The target is an ester cyclase from Thermomonosporaceae.

Target sequence: MAVDGDAADAERLGDLLHDAFNAHDHAAEGVFTPDFRSHPLGTTGPEAVTRAWTALHAVHPEARVVVEDLLVDGDRAAVRTSVHGTGTPEPPTILEIVHTRDGRVAEVWGLTDLTSRTPPR

Starting nanobody, numbered sequentially like the target: EVQLVESGGGLVQPGGSLRLSCAASGSLGGLYIMAWYRQAPGKGRELVAGISSSGSTGYADSVKGRFTISRDNAKNTLYLQMNSLRPEDTAVYYCAFYRRRRGSLLFEEYWGQGTLVTVSS

Here is the predicted structure of the unmutated complex.
């Protein structure tokens, strides 16, 4: 049972999401559940995420995310973030829905190209 | 879908040079990272070098000054020039491609089949 209510939950989740990307090393494995499910990528487990972020940071060591908006309802959140330090003229903007479990990110949804993917039934 | 095909591996004497190529097919738009990984027998895969869509590069400490990553955008081809090769560079070398999905902090991950580099006298 949450003790601190929605405002404190939002702050903790915002810190978690910020730290997941910005820690550089294997922090993503500590942030995600072992059975983490990425719906946009169709993957299970955090390893594909950590490899990609490691490669990004090796090339752009100043890359970081900023949590712009966070709306939390229990173990779910809608998150708007921006990515900086990647050498692009405009920071990419990200909008995702996440589910948490035991203080870790367990599941993420984002935009999916409907012409290239069909969700399982 | 992105397909990656590596070539250029072989047997070389210590102190020698090789140039690996990775031909990519498919769309490369947006923020992406191309990278070389290697896997020696009985070891995990390790990042060797990466290059971003903006042209920024990064290298593992063990190869700095000896290896150079580059790409030819007209041919959608990634290169790894390997100079001053040592027996410990013996490994299967893999090309990897990471493309950020629009609206997500996550990257699609694609791998080539690998090309063997053996450095021995």
């Amino acid at each position: 049972m949450a003790v601190d209510g929605d405002a404190a939950d939002a702050e903790r989740l915002g810190d978690l999401l910020h730290d997941a990307f910005n820690a550089h090393d294997h922090a993503a494995e500590g942030v995600f559940t072992p059975d983490f499910r990425s719906h946009p990528l169709g993957t299970t487990g955090p390893e594909a995420v950590t490899r990609a972020w490691t490669a990004l940071h090796a090339v752009h060591p100043e890359a970081r995310v900023v949590v712009e908006d966070l709306l939390v309802d229990g173990d779910r959140a809608a998150v708007r973030t921006s990515v900086h330090g990647t050498g692009t003229p405009e920071p990419p903007t990200i909008l995702e829905i996440v589910h948490t479990r035991d203080g870790r990110v367990a599941e993420v949804w984002g935009l999916t190209d409907l012409t290239s993917r069909t969700p399982p039934r | 879908e992105v397909q990656l095909v590596e070539s250029g591996g072989g047997l070389v004497q210590p102190g020698g040079s090789l140039r690996l190529s990775c031909a990519a097919s498919g769309s490369l738009g947006g923020l992406y990272i191309m990278a070389w990984y290697r896997q020696a027998p009985g070891k995990g895969r390790e990042l060797v070098a990466g290059i971003s869509s903006s042209g920024s590069t990064g290298y593992a400490d063990s190869v700095k000054g000896r290896f150079t990553i580059s790409r030819d955008n007209a041919k959608n081809t990634l290169y790894l020039q390997m100079n001053s090769l040592r027996p410990e560079d013996t490994a299967v070398y893999y090309c990897a491609f990471y493309r950020r999905r629009r609206g997500s902090l996550l990257f699609e991950e694609y791998w080539g089949q690998g090309t063997l580099v053996t450095v021995s006298s």

All structures here are computer models, and the binding outcomes are predicted from them, not measured.

Q: What happens with G to M at position 50 in the binder's CDR2 and L to N at position 105 in CDR3?

A: The mutant comes out far behind in the prediction, with no reliable pose. G50 only grazed target V59, whereas L105 nestled among target F21, W53, V65 and I94. A polar amide probably suits that hydrophobic pocket poorly, though the larger M50 may share responsibility.

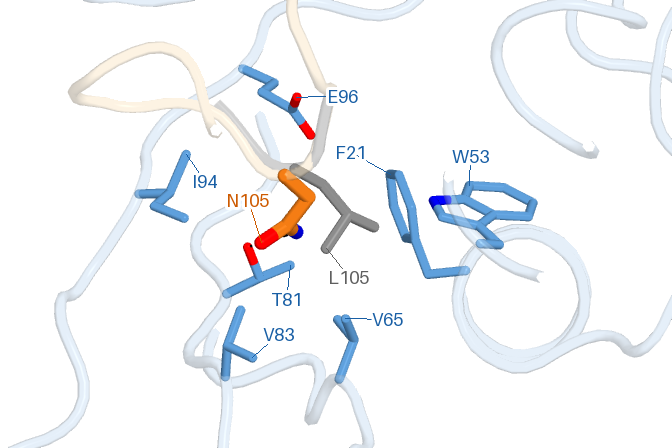
L to N at position 105 near target F21, W53 and I94, with the old side chain gray, the new one orange and target residues blue. Dashes in these pictures mark polar contacts in a single prediction; the discussion ignores those that don't recur across predictions.

Q: What about S to W at position 52 and T to Y at position 57, both in CDR2?

A: This ranks worse, and the complex cannot be modelled with confidence. S52 hydrogen-bonded to target H60, while T57 lay at the fringe, by target A58 and V59. The rings may crowd this edge, but their effects cannot be separated.

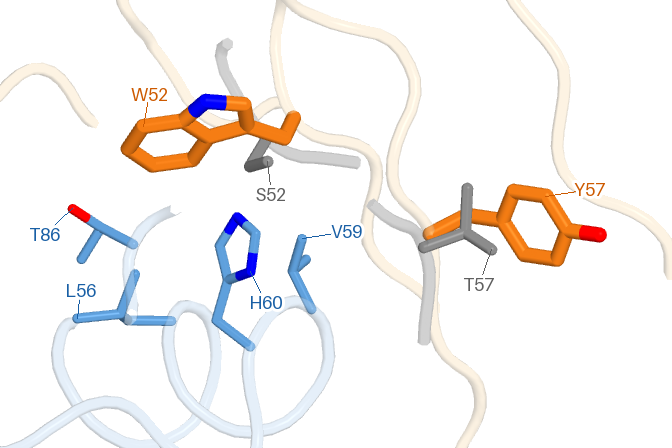
S to W at position 52 and T to Y at position 57, with target V59 and H60.

Q: How does I to R at position 33 in CDR1 fare alongside S to N at position 52?

A: The calculation strongly disfavors the pair and finds no dependable pose. I33 rested on target A55, L56 and V59, a nonpolar patch unlikely to welcome a charge. N52 might also disturb the hydrogen bond to target H60.

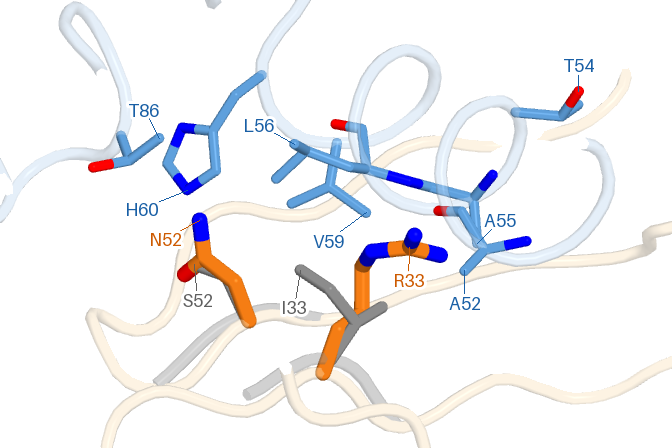
I to R at position 33 and S to N at position 52, laid onto the earlier pose near target L56, V59 and H60.

Q: What does S to F at position 52 do alone?

A: The modelled interaction gets much weaker, and the pose is uncertain. Phenylalanine adds bulk and lacks serine's hydroxyl for bonding to target H60. Together with the other replacements here, this suggests a preference for a small polar side chain.

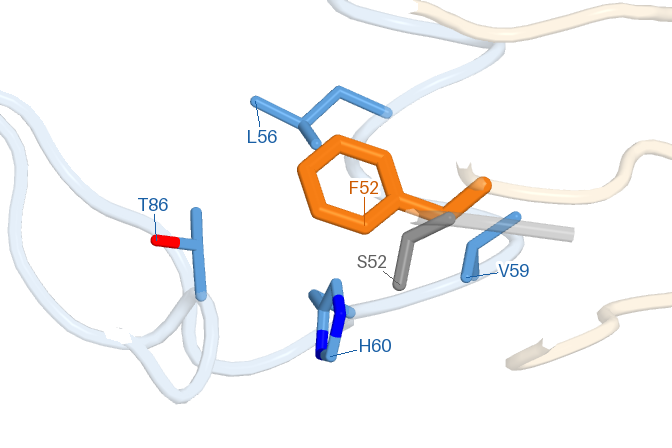
S to F at position 52 beside target V59 and H60.

Q: How does S to T at position 104 in CDR3 compare?

A: It comes out ahead in the prediction and becomes the best design so far. S104 hydrogen-bonded to target E96, whereas T104 packs against target P40, E96 and G110. The added methyl group plausibly improves the fit enough to outweigh that bond.

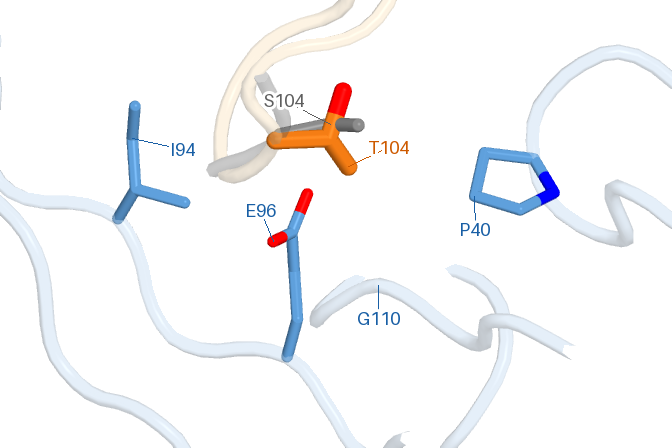
S to T at position 104 among target P40, E96 and G110.

Q: With T104 in place, what comes of L to F at position 106 in CDR3?

A: The predicted ranking hardly moves, so L106 stays. Leucine touched target P40, L41 and V49. The ring keeps the latter two, gives up P40 and reaches target F36, W53, E96 and V108. Broader contact does not necessarily mean a better fit.

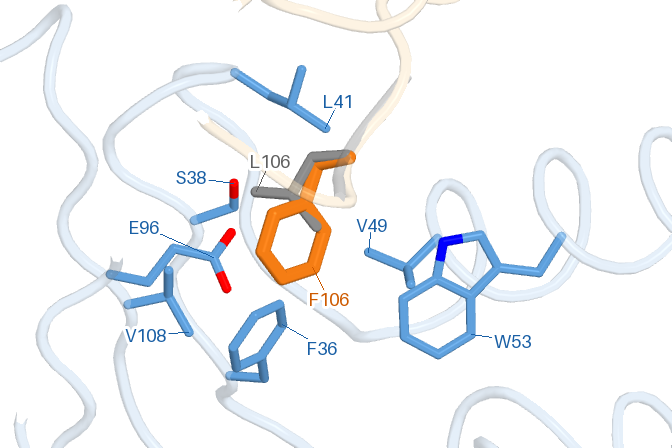
L to F at position 106 among target F36, L41, V49 and V108.

Q: And F to L at position 107 in CDR3?

A: The mutant ranks far worse. F107 covered target A52, W53 and L56, but leucine reaches only A52. Elsewhere, binder Y32, I33 and L47 gain contacts, while binder L31, S52 and R100 lose some. The ring probably helps seat the whole nanobody against this helix.

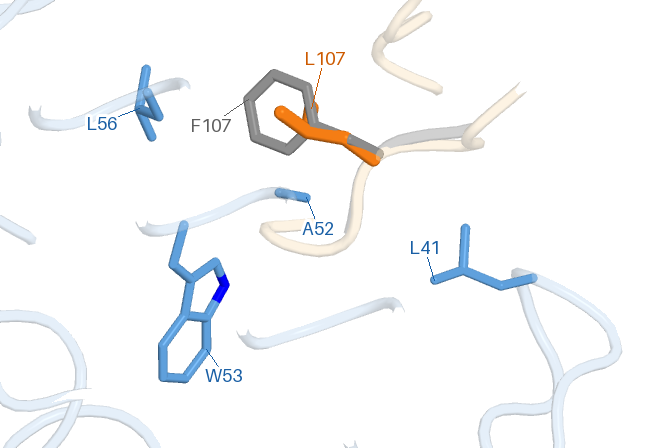
F to L at position 107 beside target A52, W53 and L56.

Q: What follows from T to N at position 104?

A: The calculation rates it about level, and T104 stays. N104 hydrogen-bonds to target T81 and E96 and lies against target F21, W53 and V65, in the pocket described for binder L105. That suggests a shifted loop. Binder R100 and R101 lose interactions with target P92 and P40, perhaps cancelling the gains.

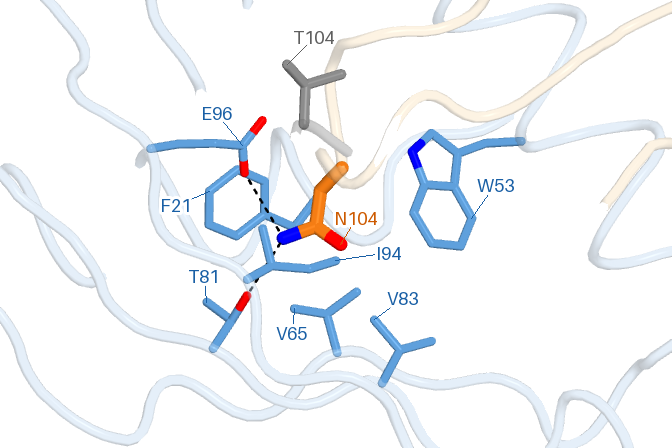
T to N at position 104 near target W53, T81 and E96, with the old binder laid onto the new pose.

Q: What is the effect of Y to H at position 98 in CDR3?

A: The modelled interaction gets stronger, and H98 joins T104 in the best design so far. Y98 touched target A52 and A55, while H98 touches target R51 and A52. Binder S52 also gains contact with target V59. The smaller ring may let the surfaces settle together better.

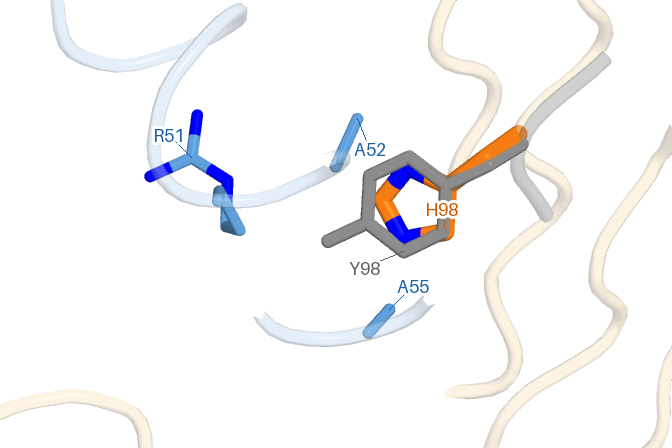
Y to H at position 98 beside target R51, A52 and A55.

Q: How about L to I at position 31 in CDR1 with R to E at position 100 in CDR3?

A: The pair comes out behind in the prediction. L31 leaned on target T86 and R100 on target P92, but neither new residue holds a consistent contact. Binder S52 and S54 also lose their hydrogen bonds to target H60. Altered branching, a shorter reach or reversed charge could each contribute.

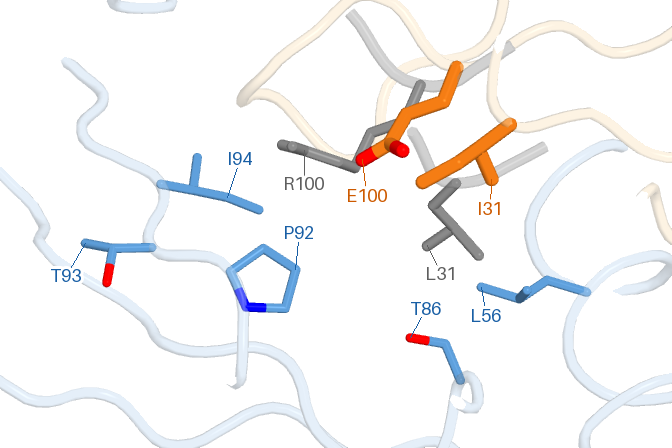
L to I at position 31 and R to E at position 100, with target T86 and P92.

Q: Where does L to P at position 106 land?

A: It is heavily disfavored by the calculation. Leucine spanned target P40, L41 and V49, whereas proline merely brushes L41. Binder R100 and L105 gain contacts, but CDR2 loses several interactions. Proline's short reach and constrained backbone probably both hurt.

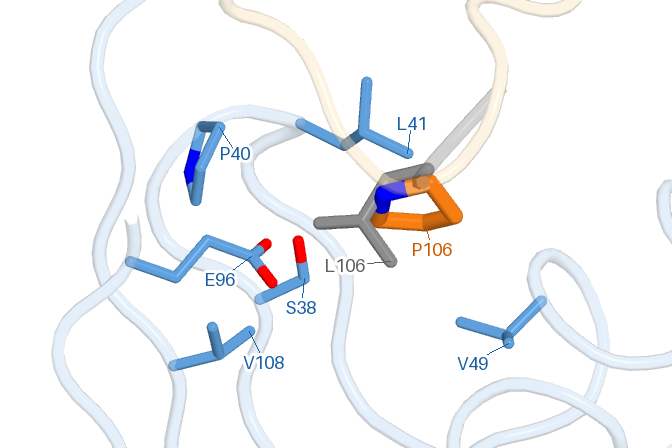
L to P at position 106 near target P40, L41 and V49.

Q: What does L to F at position 106 do with H98 present?

A: It ranks worse. The ring touches target F36, L41, V49 and V108, but binder H98 loses target R51, binder R101 loses packing on target P40, and binder G103 loses its backbone hydrogen bond to target L95. The bulk may displace the loop. A replacement that is neutral in one background can be costly in another.

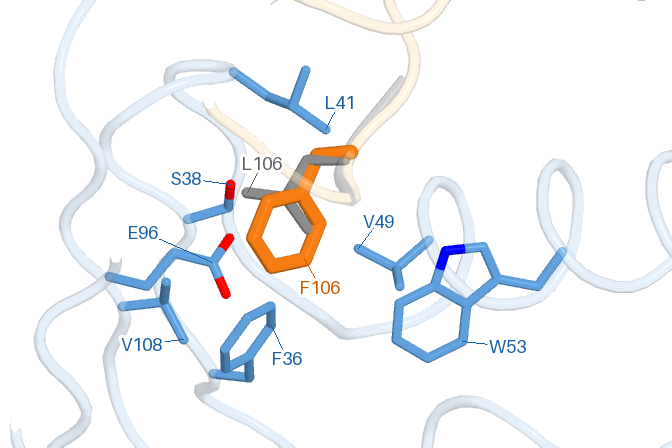
L to F at position 106 near target F36, V49 and V108.

Q: What results from G to D at position 58 in CDR2?

A: The modelled interaction weakens. D58 packs against target A58 and V59, which glycine scarcely reached, but these nonpolar residues offer a carboxylate little. Binder T104 gains a hydrogen bond to target E96, yet binder I33, T104 and L105 each lose some packing, suggesting a poorer overall fit.

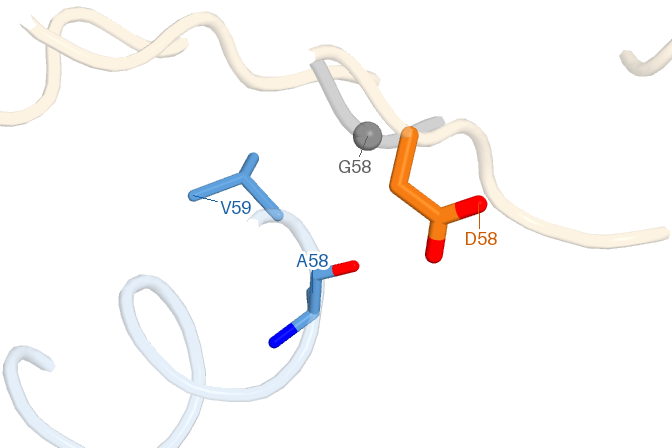
G to D at position 58 beside target A58 and V59.

Q: How do R to K at position 101 and L to F at position 105 work together in CDR3?

A: The calculation favors them, and both enter the best design so far. K101 drops arginine's hydrogen bond to the target P40 backbone but packs on target P40 and T112. F105 retains leucine's contacts with target F21, W53, V83 and I94 and adds V65 and L56, the latter released by binder F107. Fuller occupation of the pocket is a plausible reason, although neither replacement is tested alone.

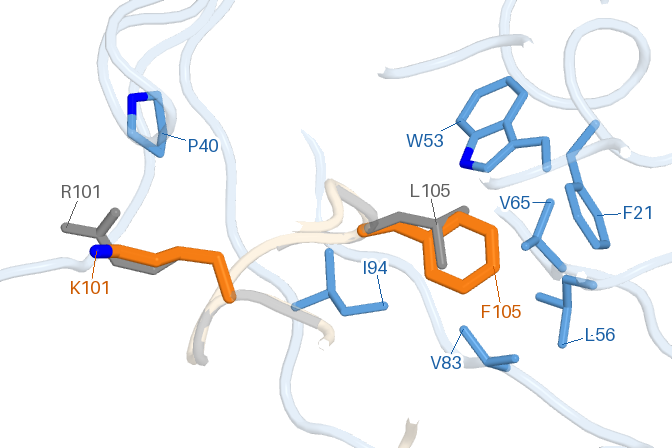
R to K at position 101 and L to F at position 105, with target F21, P40, W53 and L56.

Q: What happens with G to D at position 50 and S to F at position 54 in CDR2?

A: The mutant falls far behind in the prediction and has no trustworthy pose. S54 hydrogen-bonded to target H60 and touched target G87. Phenylalanine cannot make that bond, and D50 would place a charge near nonpolar target V59. Either could be responsible.

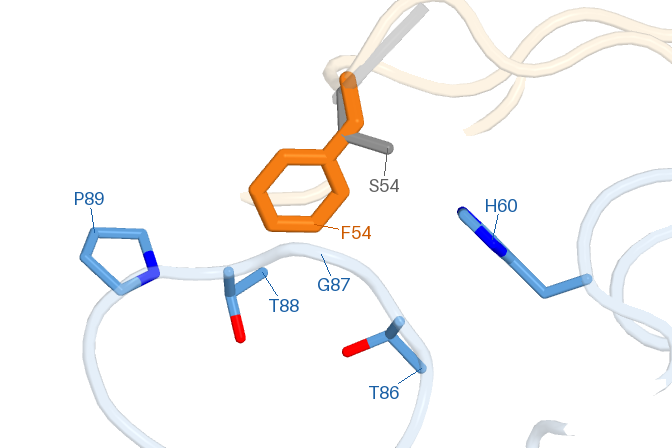
S to F at position 54, laid onto the earlier pose near target H60 and G87.

The best design overall carries H98, K101, T104 and F105. It ranks far better than the start, with a confidently predicted interface.

Final sequence: EVQLVESGGGLVQPGGSLRLSCAASGSLGGLYIMAWYRQAPGKGRELVAGISSSGSTGYADSVKGRFTISRDNAKNTLYLQMNSLRPEDTAVYYCAFHRRKRGTFLFEEYWGQGTLVTVSS

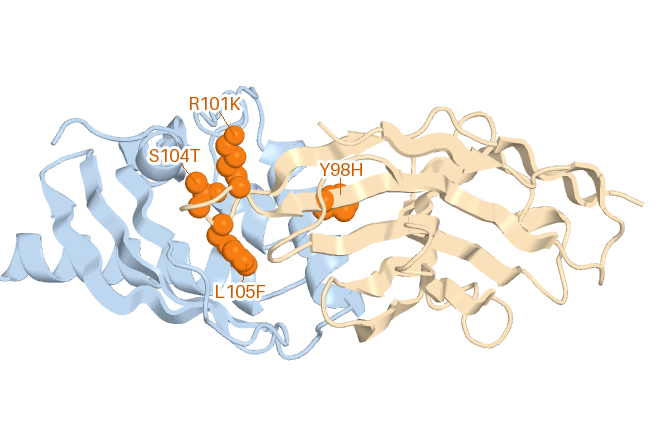
The final complex, with the target pale blue, the binder pale orange and the changed side chains as orange spheres.

The predictions favor a binder built around a hydrophobic stretch of CDR3. F105 fills the pocket lined by target F21, W53, L56, V65, V83 and I94, L106 fits against target L41 and V49, and F107 covers target A52 and W53. Binder backbone hydrogen bonds to target W53, L95 and E96 support this arrangement.

Around that core, the models prefer compact T104 and H98, with K101 by target P40 and a salt bridge from binder E109 to target R51. Small polar serines at binder positions 52 and 54 pair with target H60, while nonpolar I33 meets target L56 and V59.

The calculations argue against shrinking binder F107, putting proline or a ring at 106, or placing bulk at 52 or an acid at 58. On evidence from paired replacements only, they also discourage a polar residue at 105, a charge at 33, enlarging G50 or S54, and changing L31 and R100 together.